Side-chain swaps in a nanobody designed against a Kiloniella Activator of Hsp90 ATPase homologue

The target is a Kiloniella protein containing an Activator of Hsp90 ATPase homologue 1/2-like C-terminal domain, and the sequence used may cover only one domain.

Target sequence: MEQAEFTLVIERVFDAPREQVWKAWTDRDIRMQWLSPKDFSVRQDDGRICAGHEYKACMISSAGKESRYAGEYREVKEPEKLVFTHTWQNDTCGVPYIETLCTVLLEETVDGKTKMIFTQAGLRSADARRSHNGGWSECFDKLQAVV

Starting nanobody (VHH): QVQLVESGGGSVQAGGSLRLSCAASGNTFSLKTMGWFRQAPGKEREGVAALSRSVDYTYYADSVKGRFTVSLDNAKNTVYLQMNSLKPEDTALYYCAASLMIHLNLKRLLQSVDYWGQGTQVTVSA

Co-folded model of the target and the binder:
Amino acid sequence: MEQAEFTLVIERVFDAPREQVWKAWTDRDIRMQWLSPKDFSVRQDDGRICAGHEYKACMISSAGKESRYAGEYREVKEPEKLVFTHTWQNDTCGVPYIETLCTVLLEETVDGKTKMIFTQAGLRSADARRSHNGGWSECFDKLQAVV
Amino acid sequence: QVQLVESGGGSVQAGGSLRLSCAASGNTFSLKTMGWFRQAPGKEREGVAALSRSVDYTYYADSVKGRFTVSLDNAKNTVYLQMNSLKPEDTALYYCAASLMIHLNLKRLLQSVDYWGQGTQVTVSA
Repeated sequence: MEQAEFTLVIERVFDAPREQVWKAWTDRDIRMQWLSPKDFSVRQDDGRICAGHEYKACMISSAGKESRYAGEYREVKEPEKLVFTHTWQNDTCGVPYIETLCTVLLEETVDGKTKMIFTQAGLRSADARRSHNGGWSECFDKLQAVV
Repeated sequence: QVQLVESGGGSVQAGGSLRLSCAASGNTFSLKTMGWFRQAPGKEREGVAALSRSVDYTYYADSVKGRFTVSLDNAKNTVYLQMNSLKPEDTALYYCAASLMIHLNLKRLLQSVDYWGQGTQVTVSA
């Protein structure tokens, strides 16, 4: 019944107010610029960021290989909290069809910057956590160039 | 492949107004962010105002908020800087800038400018 569960945690500090970091997460056109690892592009079906709304997305490698994922926005608390599910829809990193829960927390620092705490819960192995850490970290490097 | 041409600079007395224009030509549909920078003699180039086209987001240096307005005429591929309540410290060479990427602040835009104009001089006398 119980399976091993691994939680990924990434913390970043952005030299920007929370409203800008929030806009970069919640605006589709901005997400399409940064929400993929290095050397990937991403497309996402048009959809509003609100609780209960489903999304579908596809990362495309430089070689043209598609990695599809989908989920649902569970909590949207502007400007500080975004919760969504994330499930690979084809074989990606050996972890297809395993639903995970992603949480974005934005905290204002004393010097007016933004601390982001990103978590992804429900990964099934340390290897999956390590590979997703790499992929998300590359996304957040690109986000750093926006905000 | 993109050219930016500024116009509208000149001399005015403190309290006056000027409107700068920057006409973009070439492959302009690829431009995501357009804006204005300025450089006074002996100083570093600094951001003034910018607009991210697809997300309809404008942003300004603190020193010009409430006095300057950036806007875009998509039909003419022209970005404008309306400068009101001008001060002697606004004296500088003003540059149009454009980026193929979306940026939400002037520091990030400066690091990623793809195209610069030639500059137009603004001189504000006391």

The site is mostly helical, joining the target's Gln20 to Gln33 stretch with its C-terminal residues, Gln144 to Val147. Numbering is sequential along each chain and follows no antibody scheme. All complexes are modeled, and every outcome is a prediction drawn from them rather than a measurement. Each mutant is made from and compared with the running best, initially the starting nanobody, and all swaps are in the binder.

Mutant 1. The swaps are serine 54 to histidine in CDR2 and isoleucine 102 to leucine in CDR3. Ser54 grazes target Asp29, while Ile102 packs against target Asp29, Ile30 and Gln33. The pair scores below the running best. His54 still only grazes Asp29, and Leu102 keeps a backbone hydrogen bond to Gln33 but stops packing against it. The binder's His103 and Lys107 also lose polar contacts. This mutant alone cannot separate the two swaps.

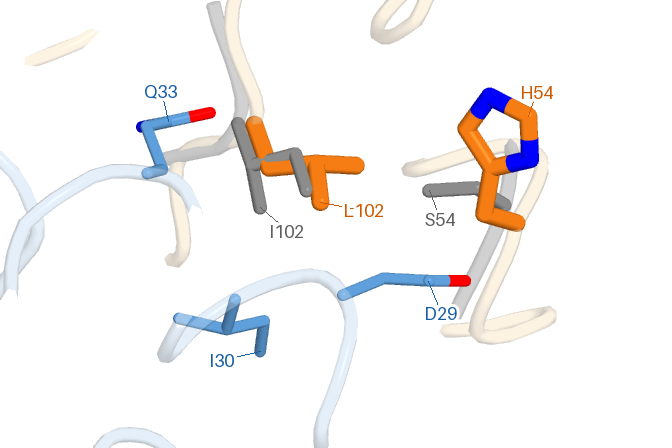
Ser54 to histidine and Ile102 to leucine beside target Asp29, Ile30 and Gln33, with old side chains gray, new ones orange and target residues blue. In every panel, a dashed line is a polar contact in that particular model; only those that persist from model to model count as bonds in the text.

Mutant 2. The swap is lysine 107 to arginine, at a CDR3 residue that forms a salt bridge with target Asp15. The prediction is essentially unchanged. Arg107 keeps the bridge and adds a hydrogen bond to the Asp15 backbone, which apparently counts for little.

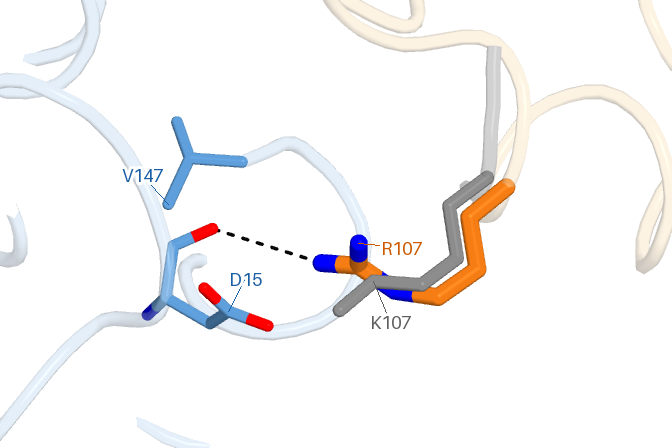
Lys107 to arginine, with target Asp15 and Val147.

Mutant 3. Valine 55 to threonine is combined with lysine 107 to glycine. Val55, in CDR2, rests on target Asp27 and Ile30, and Lys107 pairs with Asp15. This mutant scores about level with the running best. Thr55, similar in size to valine, keeps both contacts and reaches target Lys23, while Gly107 makes no stable contact. Unless the swaps offset each other, the salt bridge is dispensable.

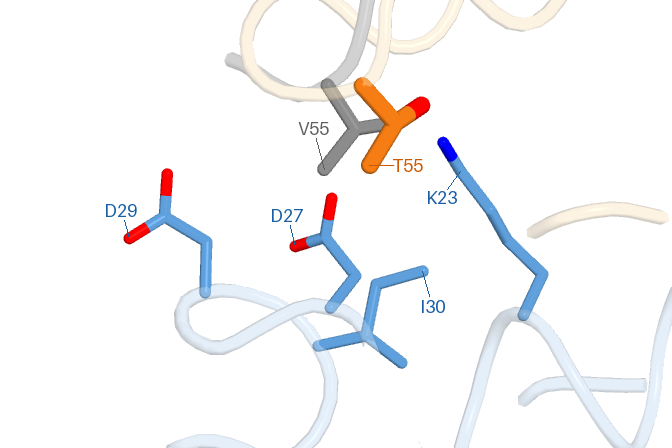
Val55 to threonine, with target Lys23, Asp27, Asp29 and Ile30.

Mutant 4. Isoleucine 102 to leucine is made alone, at the residue lying against target Asp29, Ile30 and Gln33. It is expected to hurt. Leu102 again gives up packing on Gln33, and the binder's Tyr57, Asn105 and Lys107 lose contacts, although its Ser54 gains a hydrogen bond to Asp29. The two side chains are isomers, so shape is the likely cause: isoleucine branches nearer the backbone and may seat the loop better.

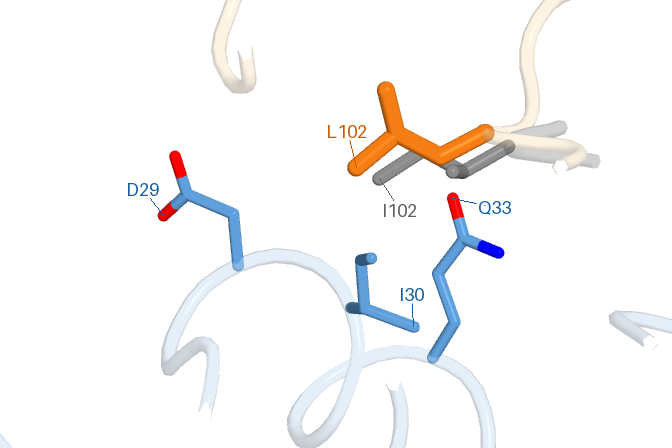
Ile102 to leucine, with target Asp29, Ile30 and Gln33.

Mutant 5. The CDR3 swaps are histidine 103 to alanine and arginine 108 to lysine. His103 hydrogen-bonds to the backbone of target Ala145. Arg108 bonds to the backbone of target Gln144 and Val147 and lies across Ala145, Val146 and Val147. The result is a large predicted loss, and the nanobody cannot be placed reliably. Alanine lacks a side-chain hydrogen-bonding group, and lysine lacks arginine's broad guanidinium, so either swap could loosen the hold on the target's C-terminus.

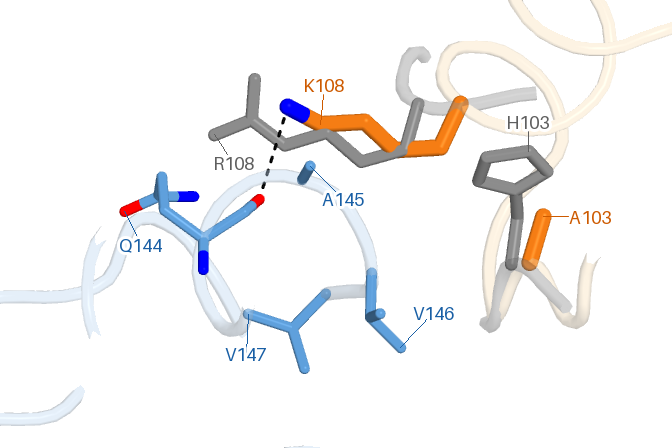
His103 to alanine and Arg108 to lysine, with target Gln144 through Val147.

Mutant 6. Methionine 101 to leucine alters a CDR3 residue that leans on target Gln33. Neither gain nor loss is predicted. Leu101 makes the same contact, suggesting that either nonpolar side chain serves.

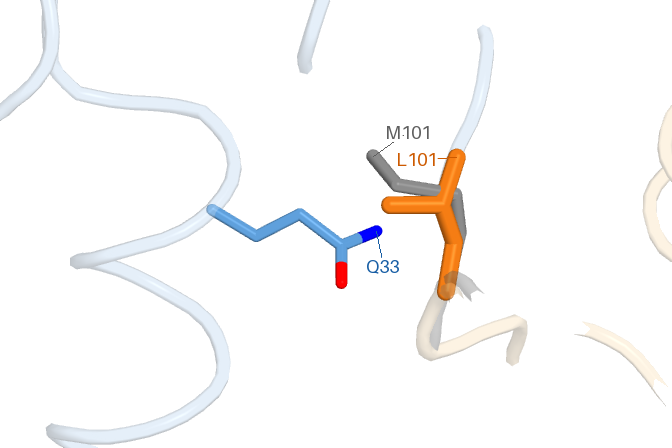
Met101 to leucine, with target Gln33.

Mutant 7. Tyrosine 57 to threonine replaces a CDR2 ring that packs against target Lys23. The mutant scores about the same as the running best. Thr57 only brushes Lys23, and the binder loses the Lys107 salt bridge and Arg108's packing on Val147. These contacts seem to contribute little.

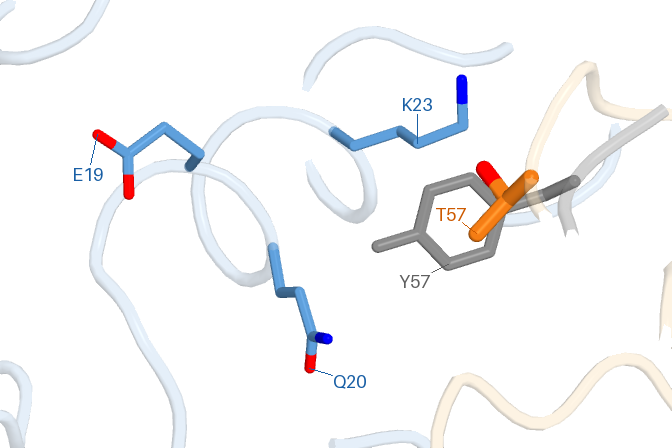
Tyr57 to threonine, with target Glu19, Gln20 and Lys23.

Mutant 8. The swap is leucine 104 to phenylalanine, in CDR3. Leu104 sits among target Gln20, Ile30 and Val146, and its backbone hydrogen-bonds to Gln20 and Val146. The mutant scores far below the running best. No dependable binding geometry emerges, perhaps because a wide, rigid ring cannot fit where the two parts of the site meet.

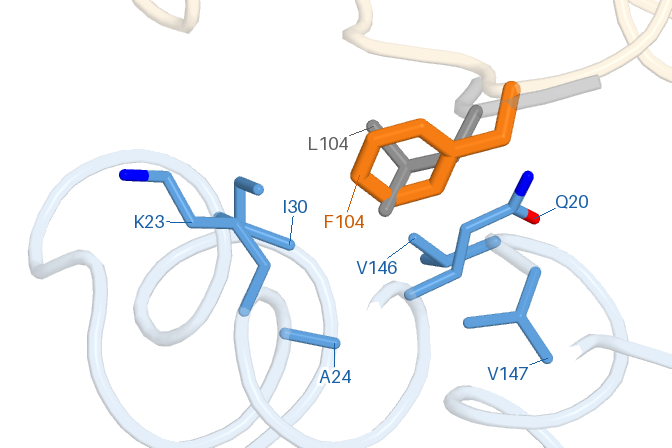
Leu104 to phenylalanine, with target Gln20, Lys23, Ala24, Ile30, Val146 and Val147.

Mutant 9. Histidine 103 to tyrosine is combined with leucine 104 to methionine. His103 bonds to the target's Ala145 backbone, and Leu104 nestles among target Gln20, Ile30 and Val146. Together they give a predicted gain, and this mutant becomes the running best. Tyr103 packs on Ala145 in place of the hydrogen bond. Met104 retains leucine's packing partners and adds target Lys23 and Val147, while the binder's Ile102, Asn105 and Lys107 shed contacts. A slender, flexible methionine may fill this space more fully, but neither swap is tested alone.

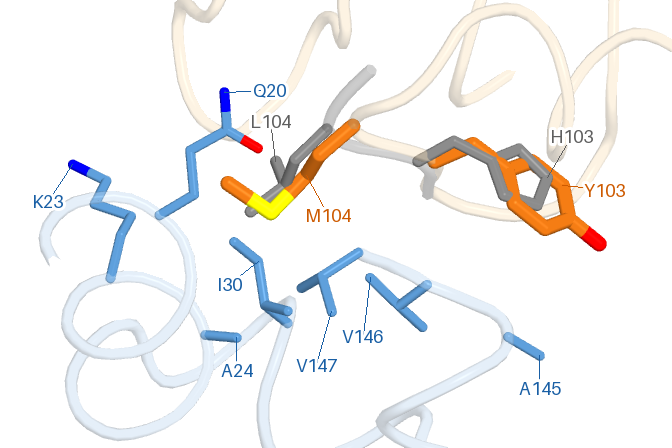
His103 to tyrosine and Leu104 to methionine, with target Gln20, Lys23, Ala24, Ile30 and Ala145 through Val147.

Mutant 10. Valine 55 to serine shortens the side chain that rests on target Asp27 and Ile30. It is expected to help and is carried forward into the running best. Ser55 packs only on Ile30, while the binder's Met104 now also reaches target Ala24. Less bulk at position 55 may let CDR3 settle further into the site.

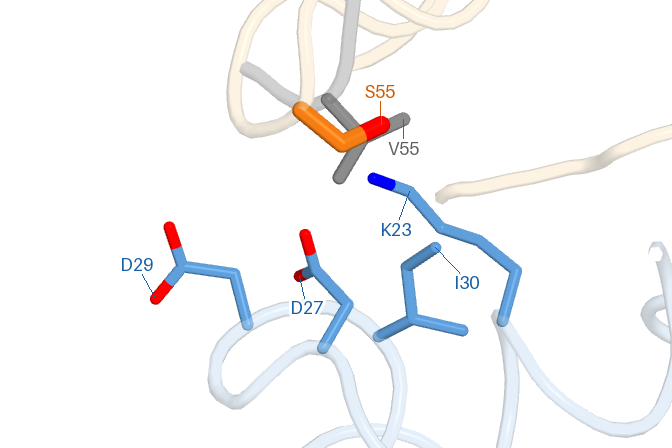
Val55 to serine, with target Lys23, Asp27, Asp29 and Ile30.

Mutant 11. The swap is serine 55 to asparagine, at the residue now touching target Ile30. A large loss is predicted. Asn55 leaves Ile30, packs on target Lys23 and Asp27 and hydrogen-bonds to Asp27, while the binder's Met104 loses Ala24. The larger side chain may prop the nanobody away from its preferred position, a cost the new bond does not repay.

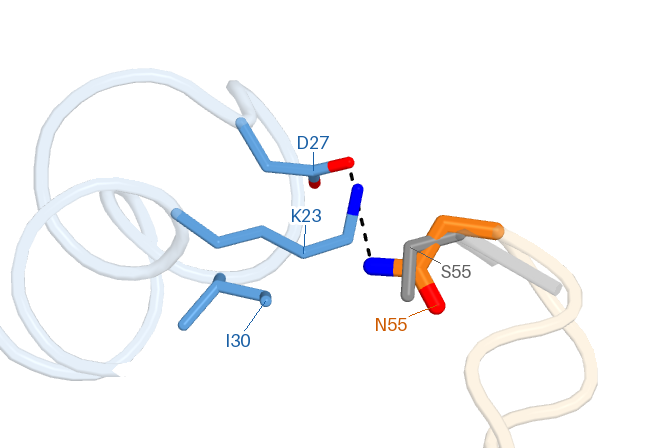
Ser55 to asparagine, with target Lys23, Asp27 and Ile30.

Mutant 12. Serine 55 to isoleucine accompanies leucine 100 to lysine. Ser55 touches target Ile30, whereas Leu100, in CDR3, has no lasting target contact. The mutant scores below the running best. Ile55 spreads over target Lys23, Asp27 and Ile30, Lys100 finds no partner, and the binder's Met104 loses both Ala24 and Val147. Crowding at position 55 would fit, though Lys100 may contribute.

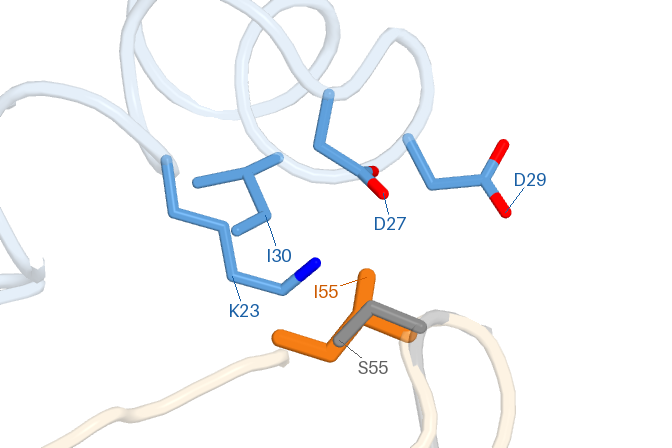
Ser55 to isoleucine, with target Lys23, Asp27, Asp29 and Ile30.

Mutant 13. Tyrosine 57 to leucine replaces a side chain that, in the running best, hydrogen-bonds to target Gln20. The predicted outcome barely moves. Leu57 packs on target Lys23 instead, and the binder's Ser55 gains a hydrogen bond to Asp27. As with threonine, the position appears tolerant.

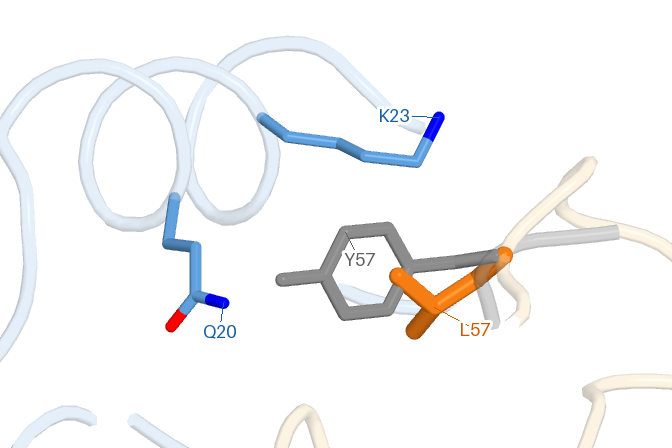
Tyr57 to leucine, with target Gln20 and Lys23.

Mutant 14. The swap is tyrosine 103 to isoleucine, where the ring now lies only lightly against target Ala145 and Val146. This is expected to hurt. Ile103 touches the same residues just as lightly, so its own contacts do not explain the loss. The neighboring Met104 loses target Val147, hinting that branching near the backbone shifts the loop.

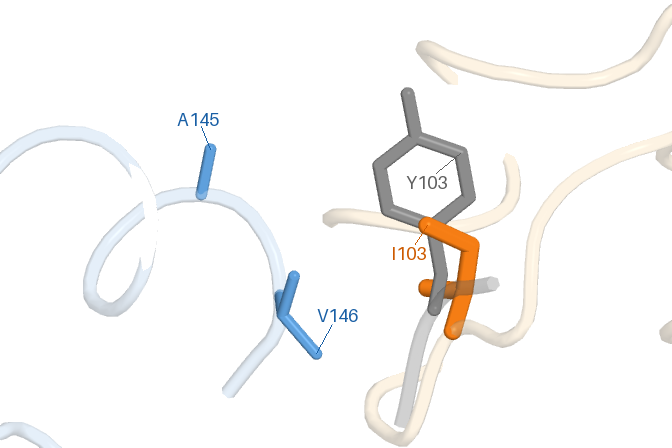
Tyr103 to isoleucine, with target Ala145 and Val146.

Mutant 15. Methionine 34 to leucine in CDR1 is paired with leucine 110 to lysine in CDR3. Neither original residue holds a stable contact with the target. The mutant scores on a par with the running best. The new residues make no stable contact either, which probably explains the result, although the binder's Asn105 regains a hydrogen bond to the target's Val147 backbone.

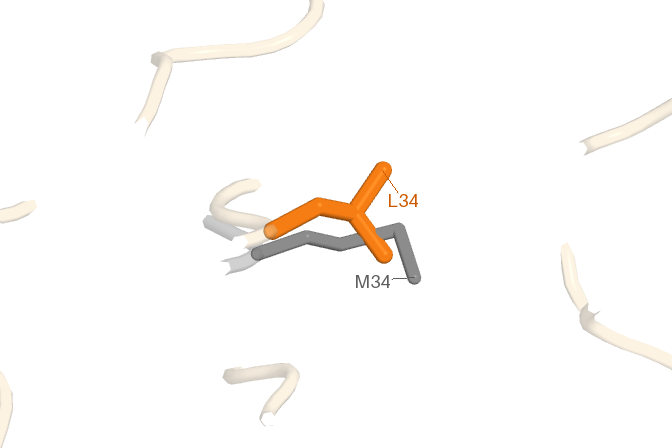
Met34 to leucine, with no target residue near enough to draw.

Mutant 16. Serine 55 to isoleucine is combined with tyrosine 57 to leucine. Ser55 contacts target Ile30, and Tyr57 bonds to target Gln20. The pair gives a predicted loss. Ile55 again covers Lys23, Asp27 and Ile30, Leu57 has no stable contact, and the binder's Met104 again loses Ala24 and Val147. Since Leu57 alone is neutral, the bulk of Ile55 is the likelier cause.

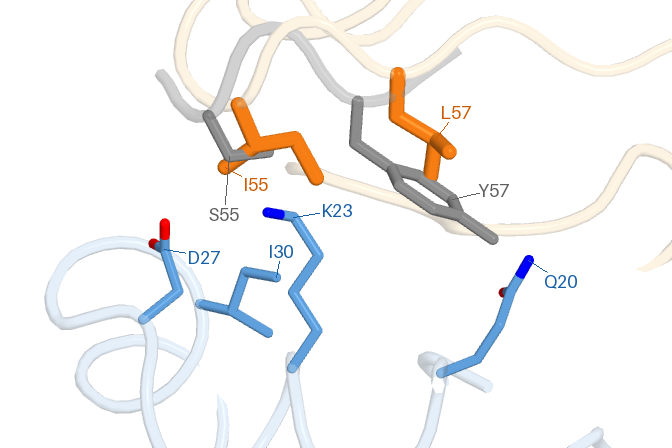
Ser55 to isoleucine and Tyr57 to leucine, with target Gln20, Lys23, Asp27 and Ile30.

The best design overall is mutant 10, which carries valine 55 to serine, histidine 103 to tyrosine and leucine 104 to methionine. It scores far above the starting nanobody, and its modeled interface is moderately confident.

Final nanobody: QVQLVESGGGSVQAGGSLRLSCAASGNTFSLKTMGWFRQAPGKEREGVAALSRSSDYTYYADSVKGRFTVSLDNAKNTVYLQMNSLKPEDTALYYCAASLMIYMNLKRLLQSVDYWGQGTQVTVSA

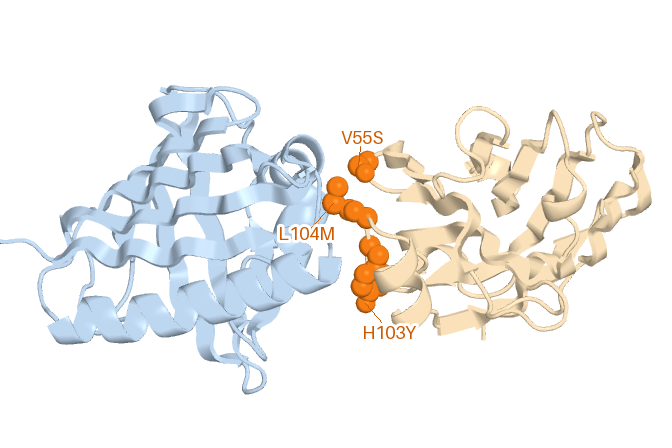
The final complex, with the target pale blue, the binder pale orange and side chains that differ from the start as orange spheres.

For this target, the predictions favor an interface carried by CDR3 and centered on a flexible, nonpolar side chain at binder position 104. Methionine there contacts target Gln20, Lys23, Ala24, Ile30, Val146 and Val147, and its backbone bonds to Gln20 and Val146. They also favor isoleucine at 102, against target Asp29, Ile30 and Gln33, and tyrosine at 103 alongside Met104. Arg108 bonds to the target's C-terminal backbone and seems worth keeping, although it is never changed alone. In CDR2, position 55 does best with a small serine, while binder positions 57, 101 and 107 appear permissive.

The predictions argue against phenylalanine at 104, leucine at 102, isoleucine at 103, and Ala103 combined with Lys108. They also disfavor asparagine or isoleucine at 55, where added local contacts come with poorer packing by Met104.